# Shaping a helical minibinder against a STAS-like domain

Helices that mix hydrophobic and polar side chains, edged by charged loops, pose a chemical problem: a binder must cover the greasy parts without stranding polar groups or crowding like charges. The target here is a STAS-like domain-containing protein from Coprobacillaceae, and the binder has 82 residues.

Target sequence: MEIEIVQYAQGDTAVSYDEGKKCYAEIKKCLNKNERIILNFKDVNYVITAFLNPIIGDLIMENDENIMNRIEIENANNDILNKIKIVKDGALLKRNDLDEE

Starting binder: SLTRLERFSAALGIDLIGGEVSPEILARLAAIEYAYQRGDDLRRIIARLRRVERDFSDELTPRARRAIRAAIAFAEEEIAAQ

Folding the sequences together gives this model.
């Protein structure tokens, strides 16, 4: 199943937390059907971490770390790939329940 | 207009400081941003931000330090409004 991230963007920027939540709801439907998922960033030039958190963050928190093996990222520029890594690293810290006082 | 969640993220500014600080600092700030979006206790959010500022004091750029302090101030204002 291919999900076009641009459908959750305003123009070429994905900057909405609420749209990120809608995107994750669609991803969950595909996961429940045991399908592989392509996240396609074609025509998306910029994202913010608040958009990615309900997608990548919730995916990692609600599933096995190996869940990313079922997710393929396509057409993401280097800035987007870096932000995906930042969000992934943060979610893994949160998942491991590291209490930082 | 922006939601409160989006305003916190904008104050912290991870998208703007990503090249200025180490991956370890970014991961900790990202974890805090995510915890805020999940509705974690605001006092715990503030404590975690202050801990990053304390533990990484020598490695923070002026912009990253201002971002952390802006996020703390935003969360403190939210508590006061309750």
């Amino acid at each position: 199943m291919e999900i076009e991230i641009v459908q959750y963007a305003q123009g070429d920027t994905a900057v909405s937390y609420d749209e990120g939540k809608k995107c994750y709801a669609e991803i969950k439907k595909c996961l429940n059907k045991n399908e592989r998922i392509i996240l396609n960033f074609k025509d998306v030039n910029y994202v913010i971490t608040a958009f990615l958190n309900p997608i990548i963050g919730d995916l990692i928190m609600e599933n096995d770390e190996n869940i990313m093996n079922r997710i393929e990222i396509e057409n993401a520029n280097n800035d987007i790939l870096n932000k995906i890594k930042i969000v992934k690293d943060g979610a893994l810290l949160k998942r491991n329940d590291l209490d930082e006082e | 207009s922006l939601t409160r969640l989006e305003r916190f993220s904008a104050a912290l500014g991870i998208d703007l400081i990503g090249g200025e600080v180490s991956p370890e600092i970014l991961a900790r700030l990202a974890a805090i941003e995510y915890a805020y979006q999940r509705g974690d206790d605001l006092r715990r959010i503030i404590a975690r931000l202050r801990r990053v500022e304390r533990d990484f004091s020598d490695e923070l750029t002026p912009r990253a330090r201002r971002a952390i302090r802006a996020a703390i101030a935003f969360a403190e204002e939210e508590i006061a409004a309750q």

Every structure and every effect on binding below comes from a computer model's judgment of the interface, not from measurement. Each candidate is made from, and compared with, the baseline, meaning the best design so far.

## The target's tail and K94

Problem: Binder D55, in helix 4, has no steady contact with the target. What does D55R do?

Solution: It ranks higher and becomes the baseline. The arginine lies against target E101 and hydrogen-bonds to its backbone. A positive side chain probably suits this acidic tail better than a negative one.

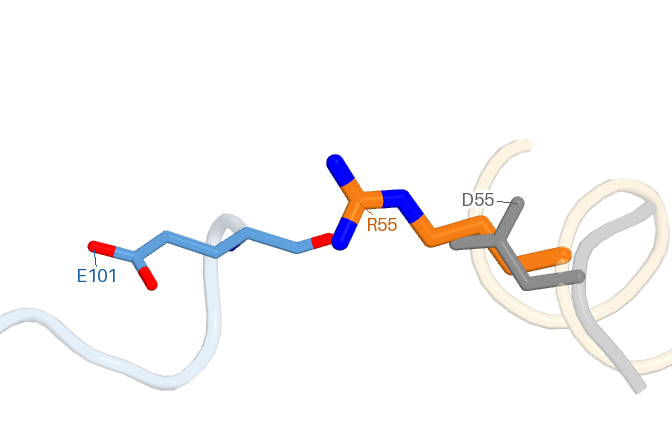
D55R beside target E101, with the old side chain gray, the new one orange and target residues blue. In every panel, a dashed line is a polar contact in that particular model; the text follows the consensus of the predictions, so the two can differ.

Problem: Loop residue D40 forms a salt bridge with target K94. How does the neutral replacement D40N fare?

Solution: It is predicted to be harmless but no better, so the baseline stays. Asparagine only grazes K94, suggesting that the bridge contributes little.

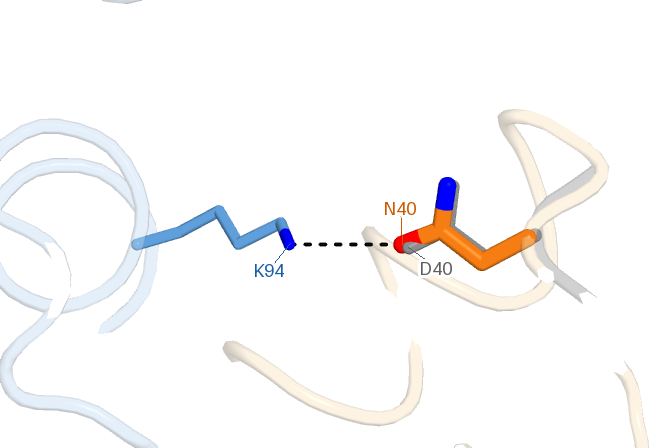
D40N with target K94.

Problem: L26, in helix 3, rests on target I86, while R51, in helix 4, hydrogen-bonds to the backbone of target E100. What follows from L26R+R51E?

Solution: The pair is computed to be unfavorable. R26 still meets I86, but E51 loses hold of the tail. Repulsion there, or a charge beside hydrophobic I86, could be responsible.

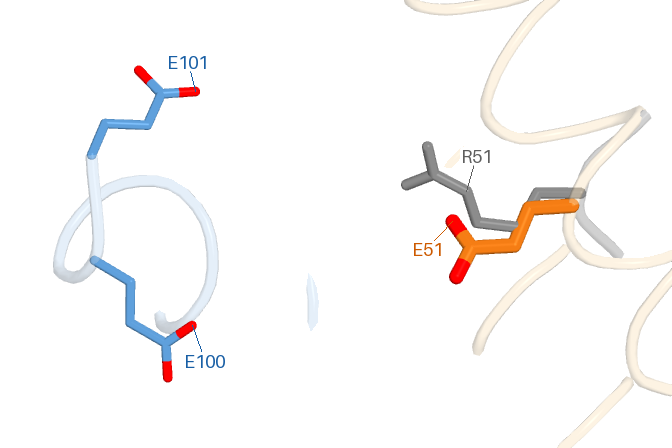
R51E with target E100 and E101.

## Around target Y17, T49 and the central helices

Problem: E6, in helix 1, lies against target Y17 and hydrogen-bonds to its backbone; I14, in helix 2, touches target I86. What about E6V+I14V?

Solution: This candidate ranks lower. V6 makes no lasting contact, and V14 merely brushes target T49 and I86. Both valines may be too short.

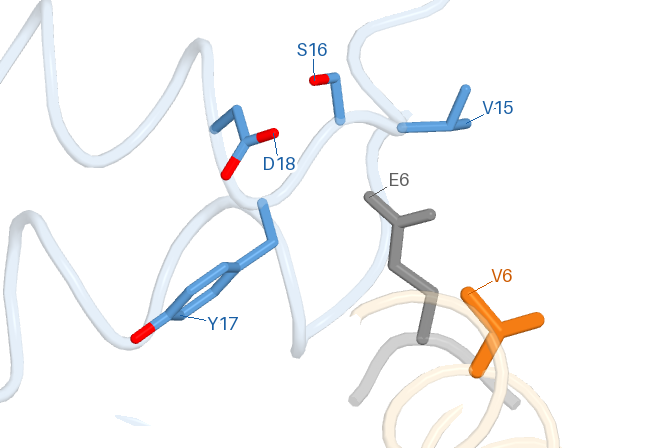
E6V with target V15, S16, Y17 and D18.

Problem: L5, in helix 1, leans on target Y17, and the binder's own D58, in helix 4, has no stable contact. How does L5F+D58G compare?

Solution: It outperforms the baseline in silico, and both replacements are carried forward. F5 spans target Y17, A50 and N53, while G58 stays out of contact. The ring's broader surface is a plausible reason, though the pair is not separated.

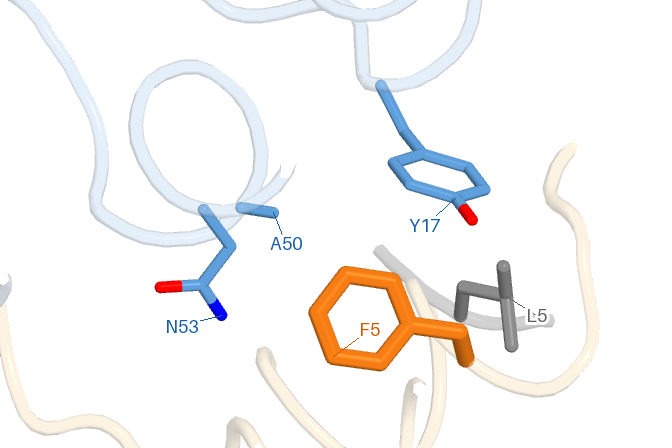
L5F with target Y17, A50 and N53.

Problem: E6 holds target Y17 and its backbone, and L26 covers target I86. What happens with E6W+L26V?

Solution: The candidate ranks far lower. W6 trades Y17 for target I48, and V26 remains on I86. Binder D15 also loses its hydrogen bond to the target's T49 backbone, so the bulky ring may disturb its neighbors.

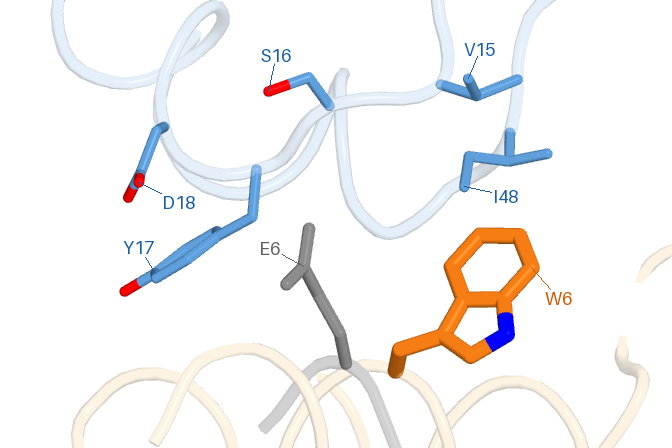
E6W with target V15, S16, Y17, D18 and I48.

Problem: Y34, in helix 3, lies across target N53, G57, D58, M61 and K94, hydrogen-bonding to D58 and the G57 backbone. L26 sits on target I86. What does L26A+Y34F do?

Solution: It is computed to be favorable and becomes the baseline. A26 still touches I86. F34 gives up the hydrogen bonds but keeps the packing and adds target A91, while binder R38 gains target M61. This pocket may need the ring more than the hydroxyl, although either replacement could explain the gain.

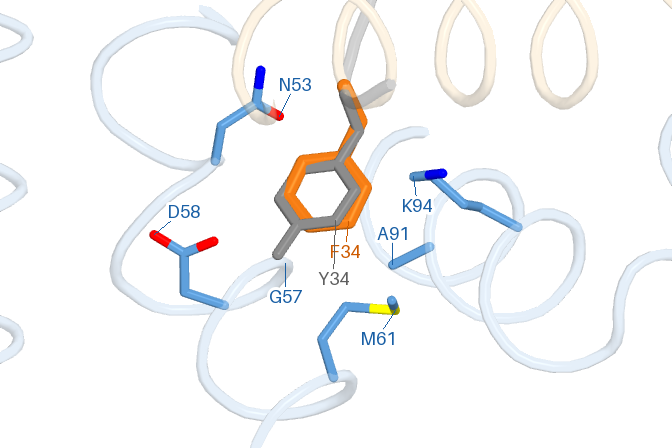
Y34F with target N53, G57, D58, M61, A91 and K94.

Problem: F5 covers target Y17 and A50. R48, in helix 4, pairs with target D99 but sits near the like charge of target K94. How does F5L+R48H fare?

Solution: It underperforms in silico. Leucine keeps only Y17, and histidine has no steady partner. The lost packing and salt bridge may outweigh any relief from repulsion.

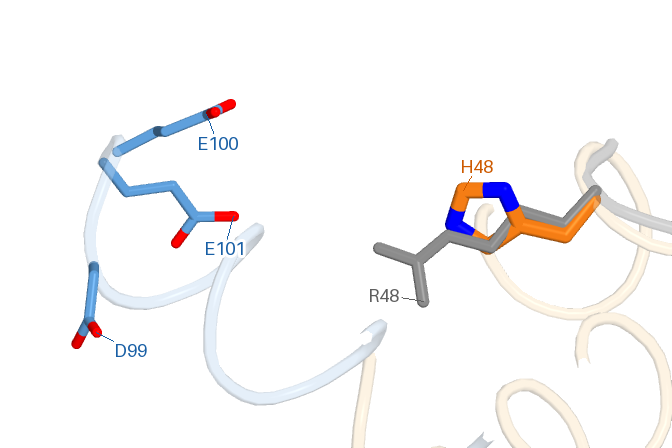
R48H with target D99, E100 and E101.

## Along the target helix bearing I86 and G90

Problem: A31, in helix 3, nestles against target G90 and L93; R44, in helix 4, has no regular partner. What comes of A31K+R44Q?

Solution: The pair is predicted to be harmful. K31 adds target L98 and a hydrogen bond to the L93 backbone, and Q44 skims target R95. However, binder F34 loses target A91 and K94, perhaps because lysine crowds the neighboring helix.

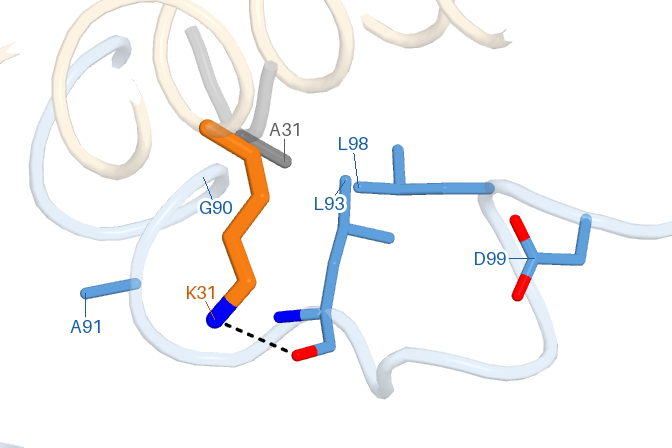
A31K with target G90, A91, L93, L98 and D99.

Problem: In helix 3, A27 touches target D89, and E33 hydrogen-bonds to target T49 and N53. What is the effect of A27S+E33N?

Solution: The design ranks lower. Serine keeps D89, but N33 hardly reaches its former partners. The shorter side chain probably cannot maintain those hydrogen bonds.

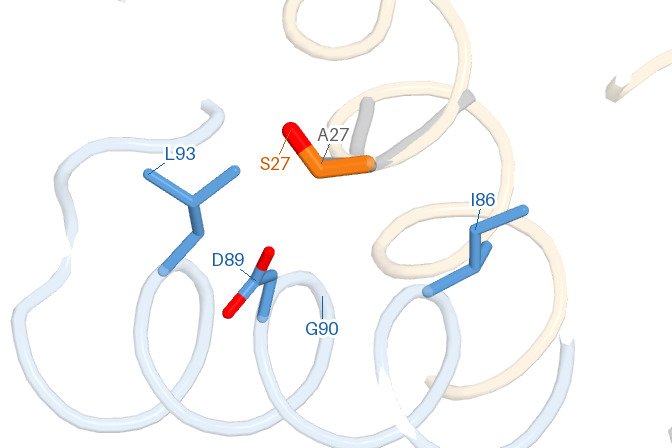
A27S with target I86, D89, G90 and L93.

Problem: I14 now rests on target T49, and A31 on target G90 and L93. How does I14L+A31G compare?

Solution: It is computed to be unfavorable. L14 touches both T49 and target I86, whereas G31 loses L93 and only grazes G90. Removing the methyl may leave a gap and loosen the helix.

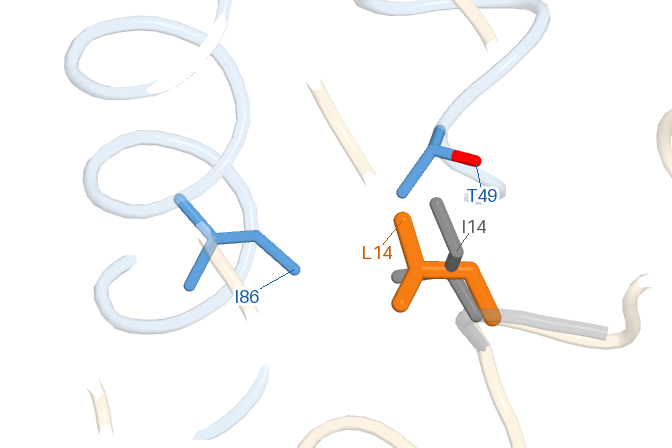
I14L with target T49 and I86.

Problem: With A31 against target G90 and L93, and R44 unpartnered, what does A31V+R44S do?

Solution: This candidate underperforms in silico. S44 hydrogen-bonds to target E100, but V31 makes only glancing contact with target G90 and D99. Binder A26 also leaves target I86, so a branched side chain may disrupt the close fit between helices.

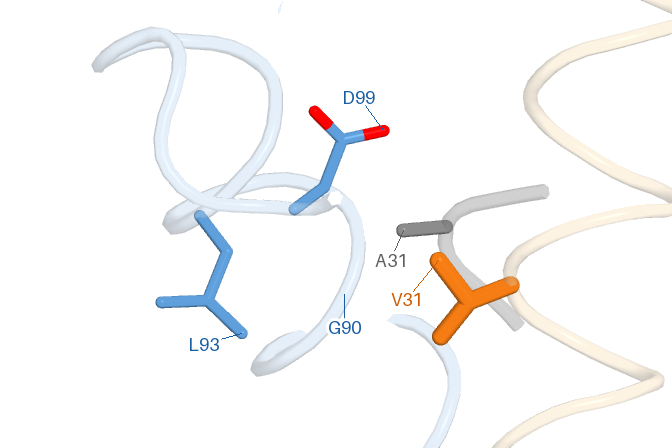
A31V with target G90, L93 and D99.

## Across the site, from target Y17 to the tail

Problem: F5 lies over target Y17 and A50. What happens with F5G alone?

Solution: The replacement is predicted to be harmful. Glycine makes no steady contact, supporting the inference that the ring provides useful packing.

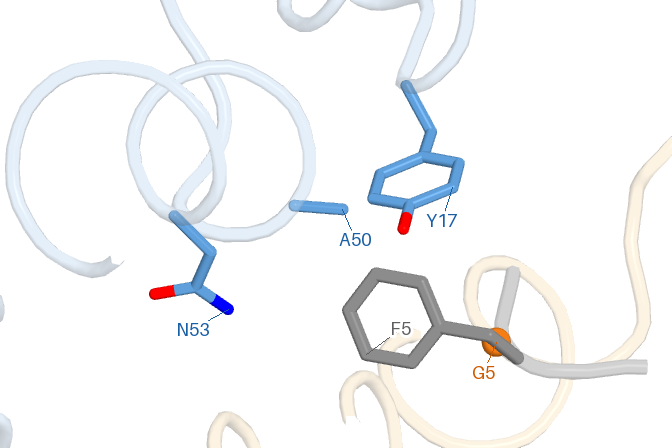
F5G with target Y17, A50 and N53.

Problem: G18, in helix 2, just brushes target I86, on which A26 rests. How does G18D+A26V fare?

Solution: It ranks lower. D18 scarcely meets target K83, V26 scarcely meets I86, and binder I14, D15 and A27 lose packing. The added bulk may push the surfaces apart.

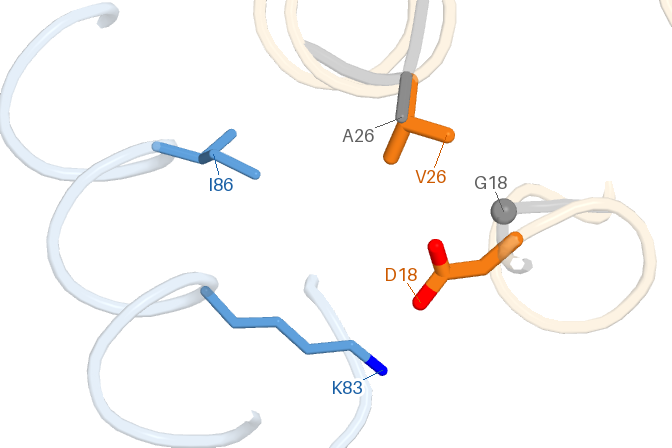
A26V and G18D with target K83 and I86, the old binder laid onto the new pose.

Problem: Q37, in helix 3, touches target Y17 and hydrogen-bonds to target D58. What does Q37I do?

Solution: The change is computed to be unfavorable. Isoleucine meets Y17 and target N53 but cannot form the hydrogen bond, and binder F5 loses target A50. A polar tip seems to suit this spot better.

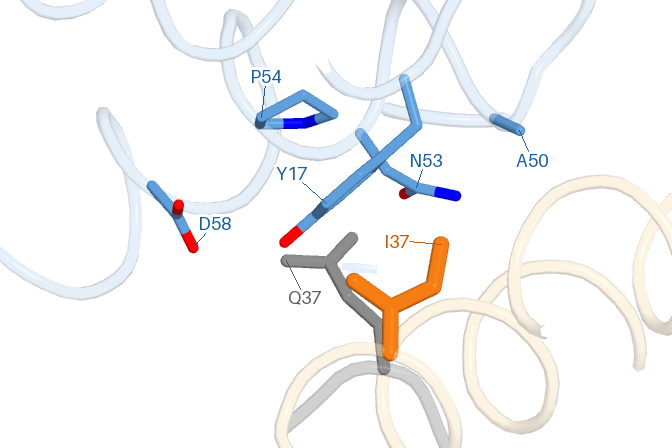
Q37I with target Y17, A50, N53, P54 and D58.

Problem: D15, in helix 2, touches target I48 and K83, forms a salt bridge with K83 and hydrogen-bonds to the target's T49 backbone. What about D15T?

Solution: It underperforms in silico. Threonine retains only the packing on K83. The carboxylate is probably what links the lysine and the backbone.

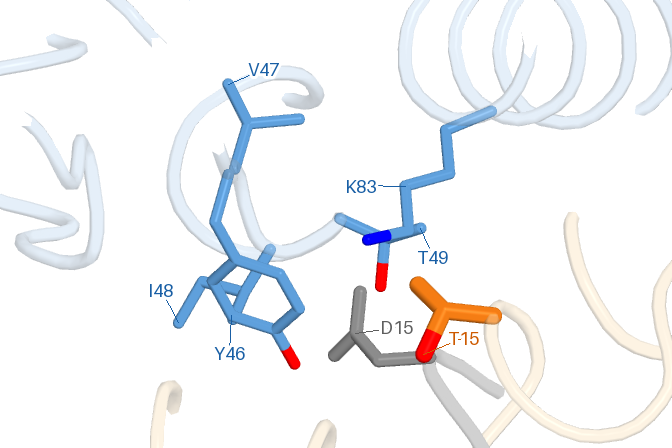
D15T with target Y46, V47, I48, T49 and K83.

Problem: G18 lightly touches target I86, and R55 has no steady contact in this baseline. What follows from G18P+R55E?

Solution: The candidate ranks far lower. Neither new residue holds the target, and binder A27 loses target D89, which hardly explains so large a drop. Proline may distort helix 2, or the acidic tail may repel glutamate.

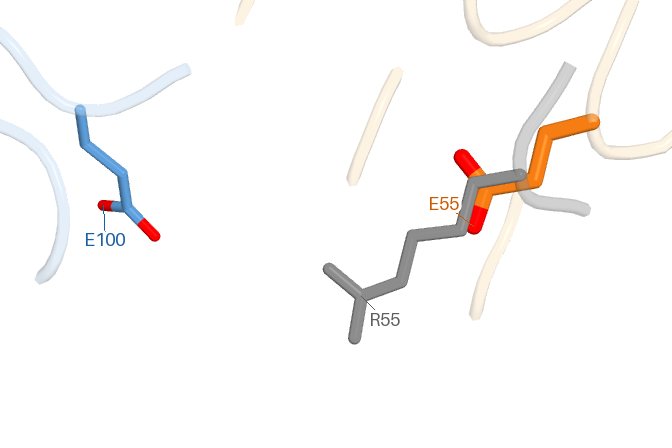
R55E with target E100.

Problem: E6 leans on target Y17, and A31 on target G90 and L93. How does E6D+A31P compare?

Solution: It is predicted to be very harmful, and the binder shifts position. D6 keeps Y17 and hydrogen-bonds to its backbone but nears the like charge of target D18; P31 only skims G90. Repulsion or a kink in helix 3 could each contribute.

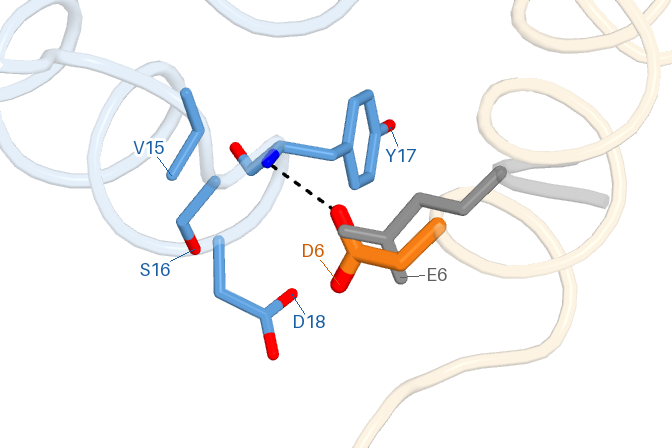
E6D with target V15, S16, Y17 and D18.

## The whole interface

The best design carries L5F+L26A+Y34F+D55R+D58G. It ranks far higher than the start, and its interface is predicted with confidence.

Final binder: SLTRFERFSAALGIDLIGGEVSPEIAARLAAIEFAYQRGDDLRRIIARLRRVERRFSGELTPRARRAIRAAIAFAEEEIAAQ

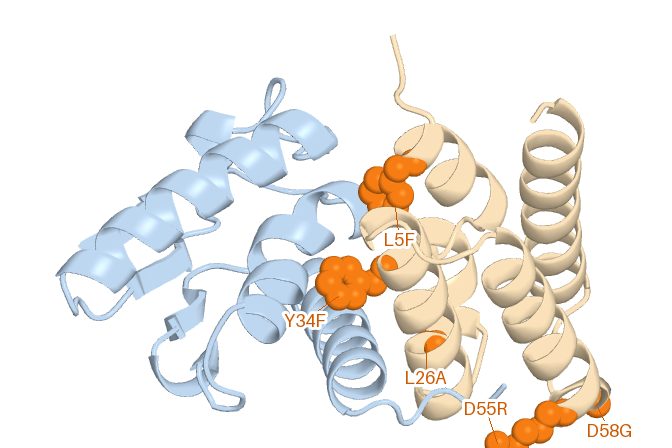
The final complex, with the target pale blue, the binder pale orange and side chains that differ from the start as orange spheres.

The predictions favor aromatic rings at binder position 5, over target Y17 and A50, and at 34, in the pocket around target G57 and M61. They favor alanines at binder 26, 27 and 31, where helix 3 approaches target I86, D89 and G90.

Polar side chains are favored where they have partners: binder D15 with target K83 and the T49 backbone, E33 with target T49 and N53, and Q37 with target D58. Binder E6 is best left against target Y17. Arginines suit the target's acids, with R38 facing D58 and E62, R48 facing D99 and R51 facing E100, while the bridge from binder D40 appears dispensable.

The predictions argue against acids facing the tail, prolines in the contacting helices, shortened hydrogen-bonding side chains, and anything larger or smaller than alanine at binder 31. Most of these cautions come from paired replacements; the single replacements give the clearest support to keeping F5, D15 and Q37 and to choosing arginine over aspartate at 55.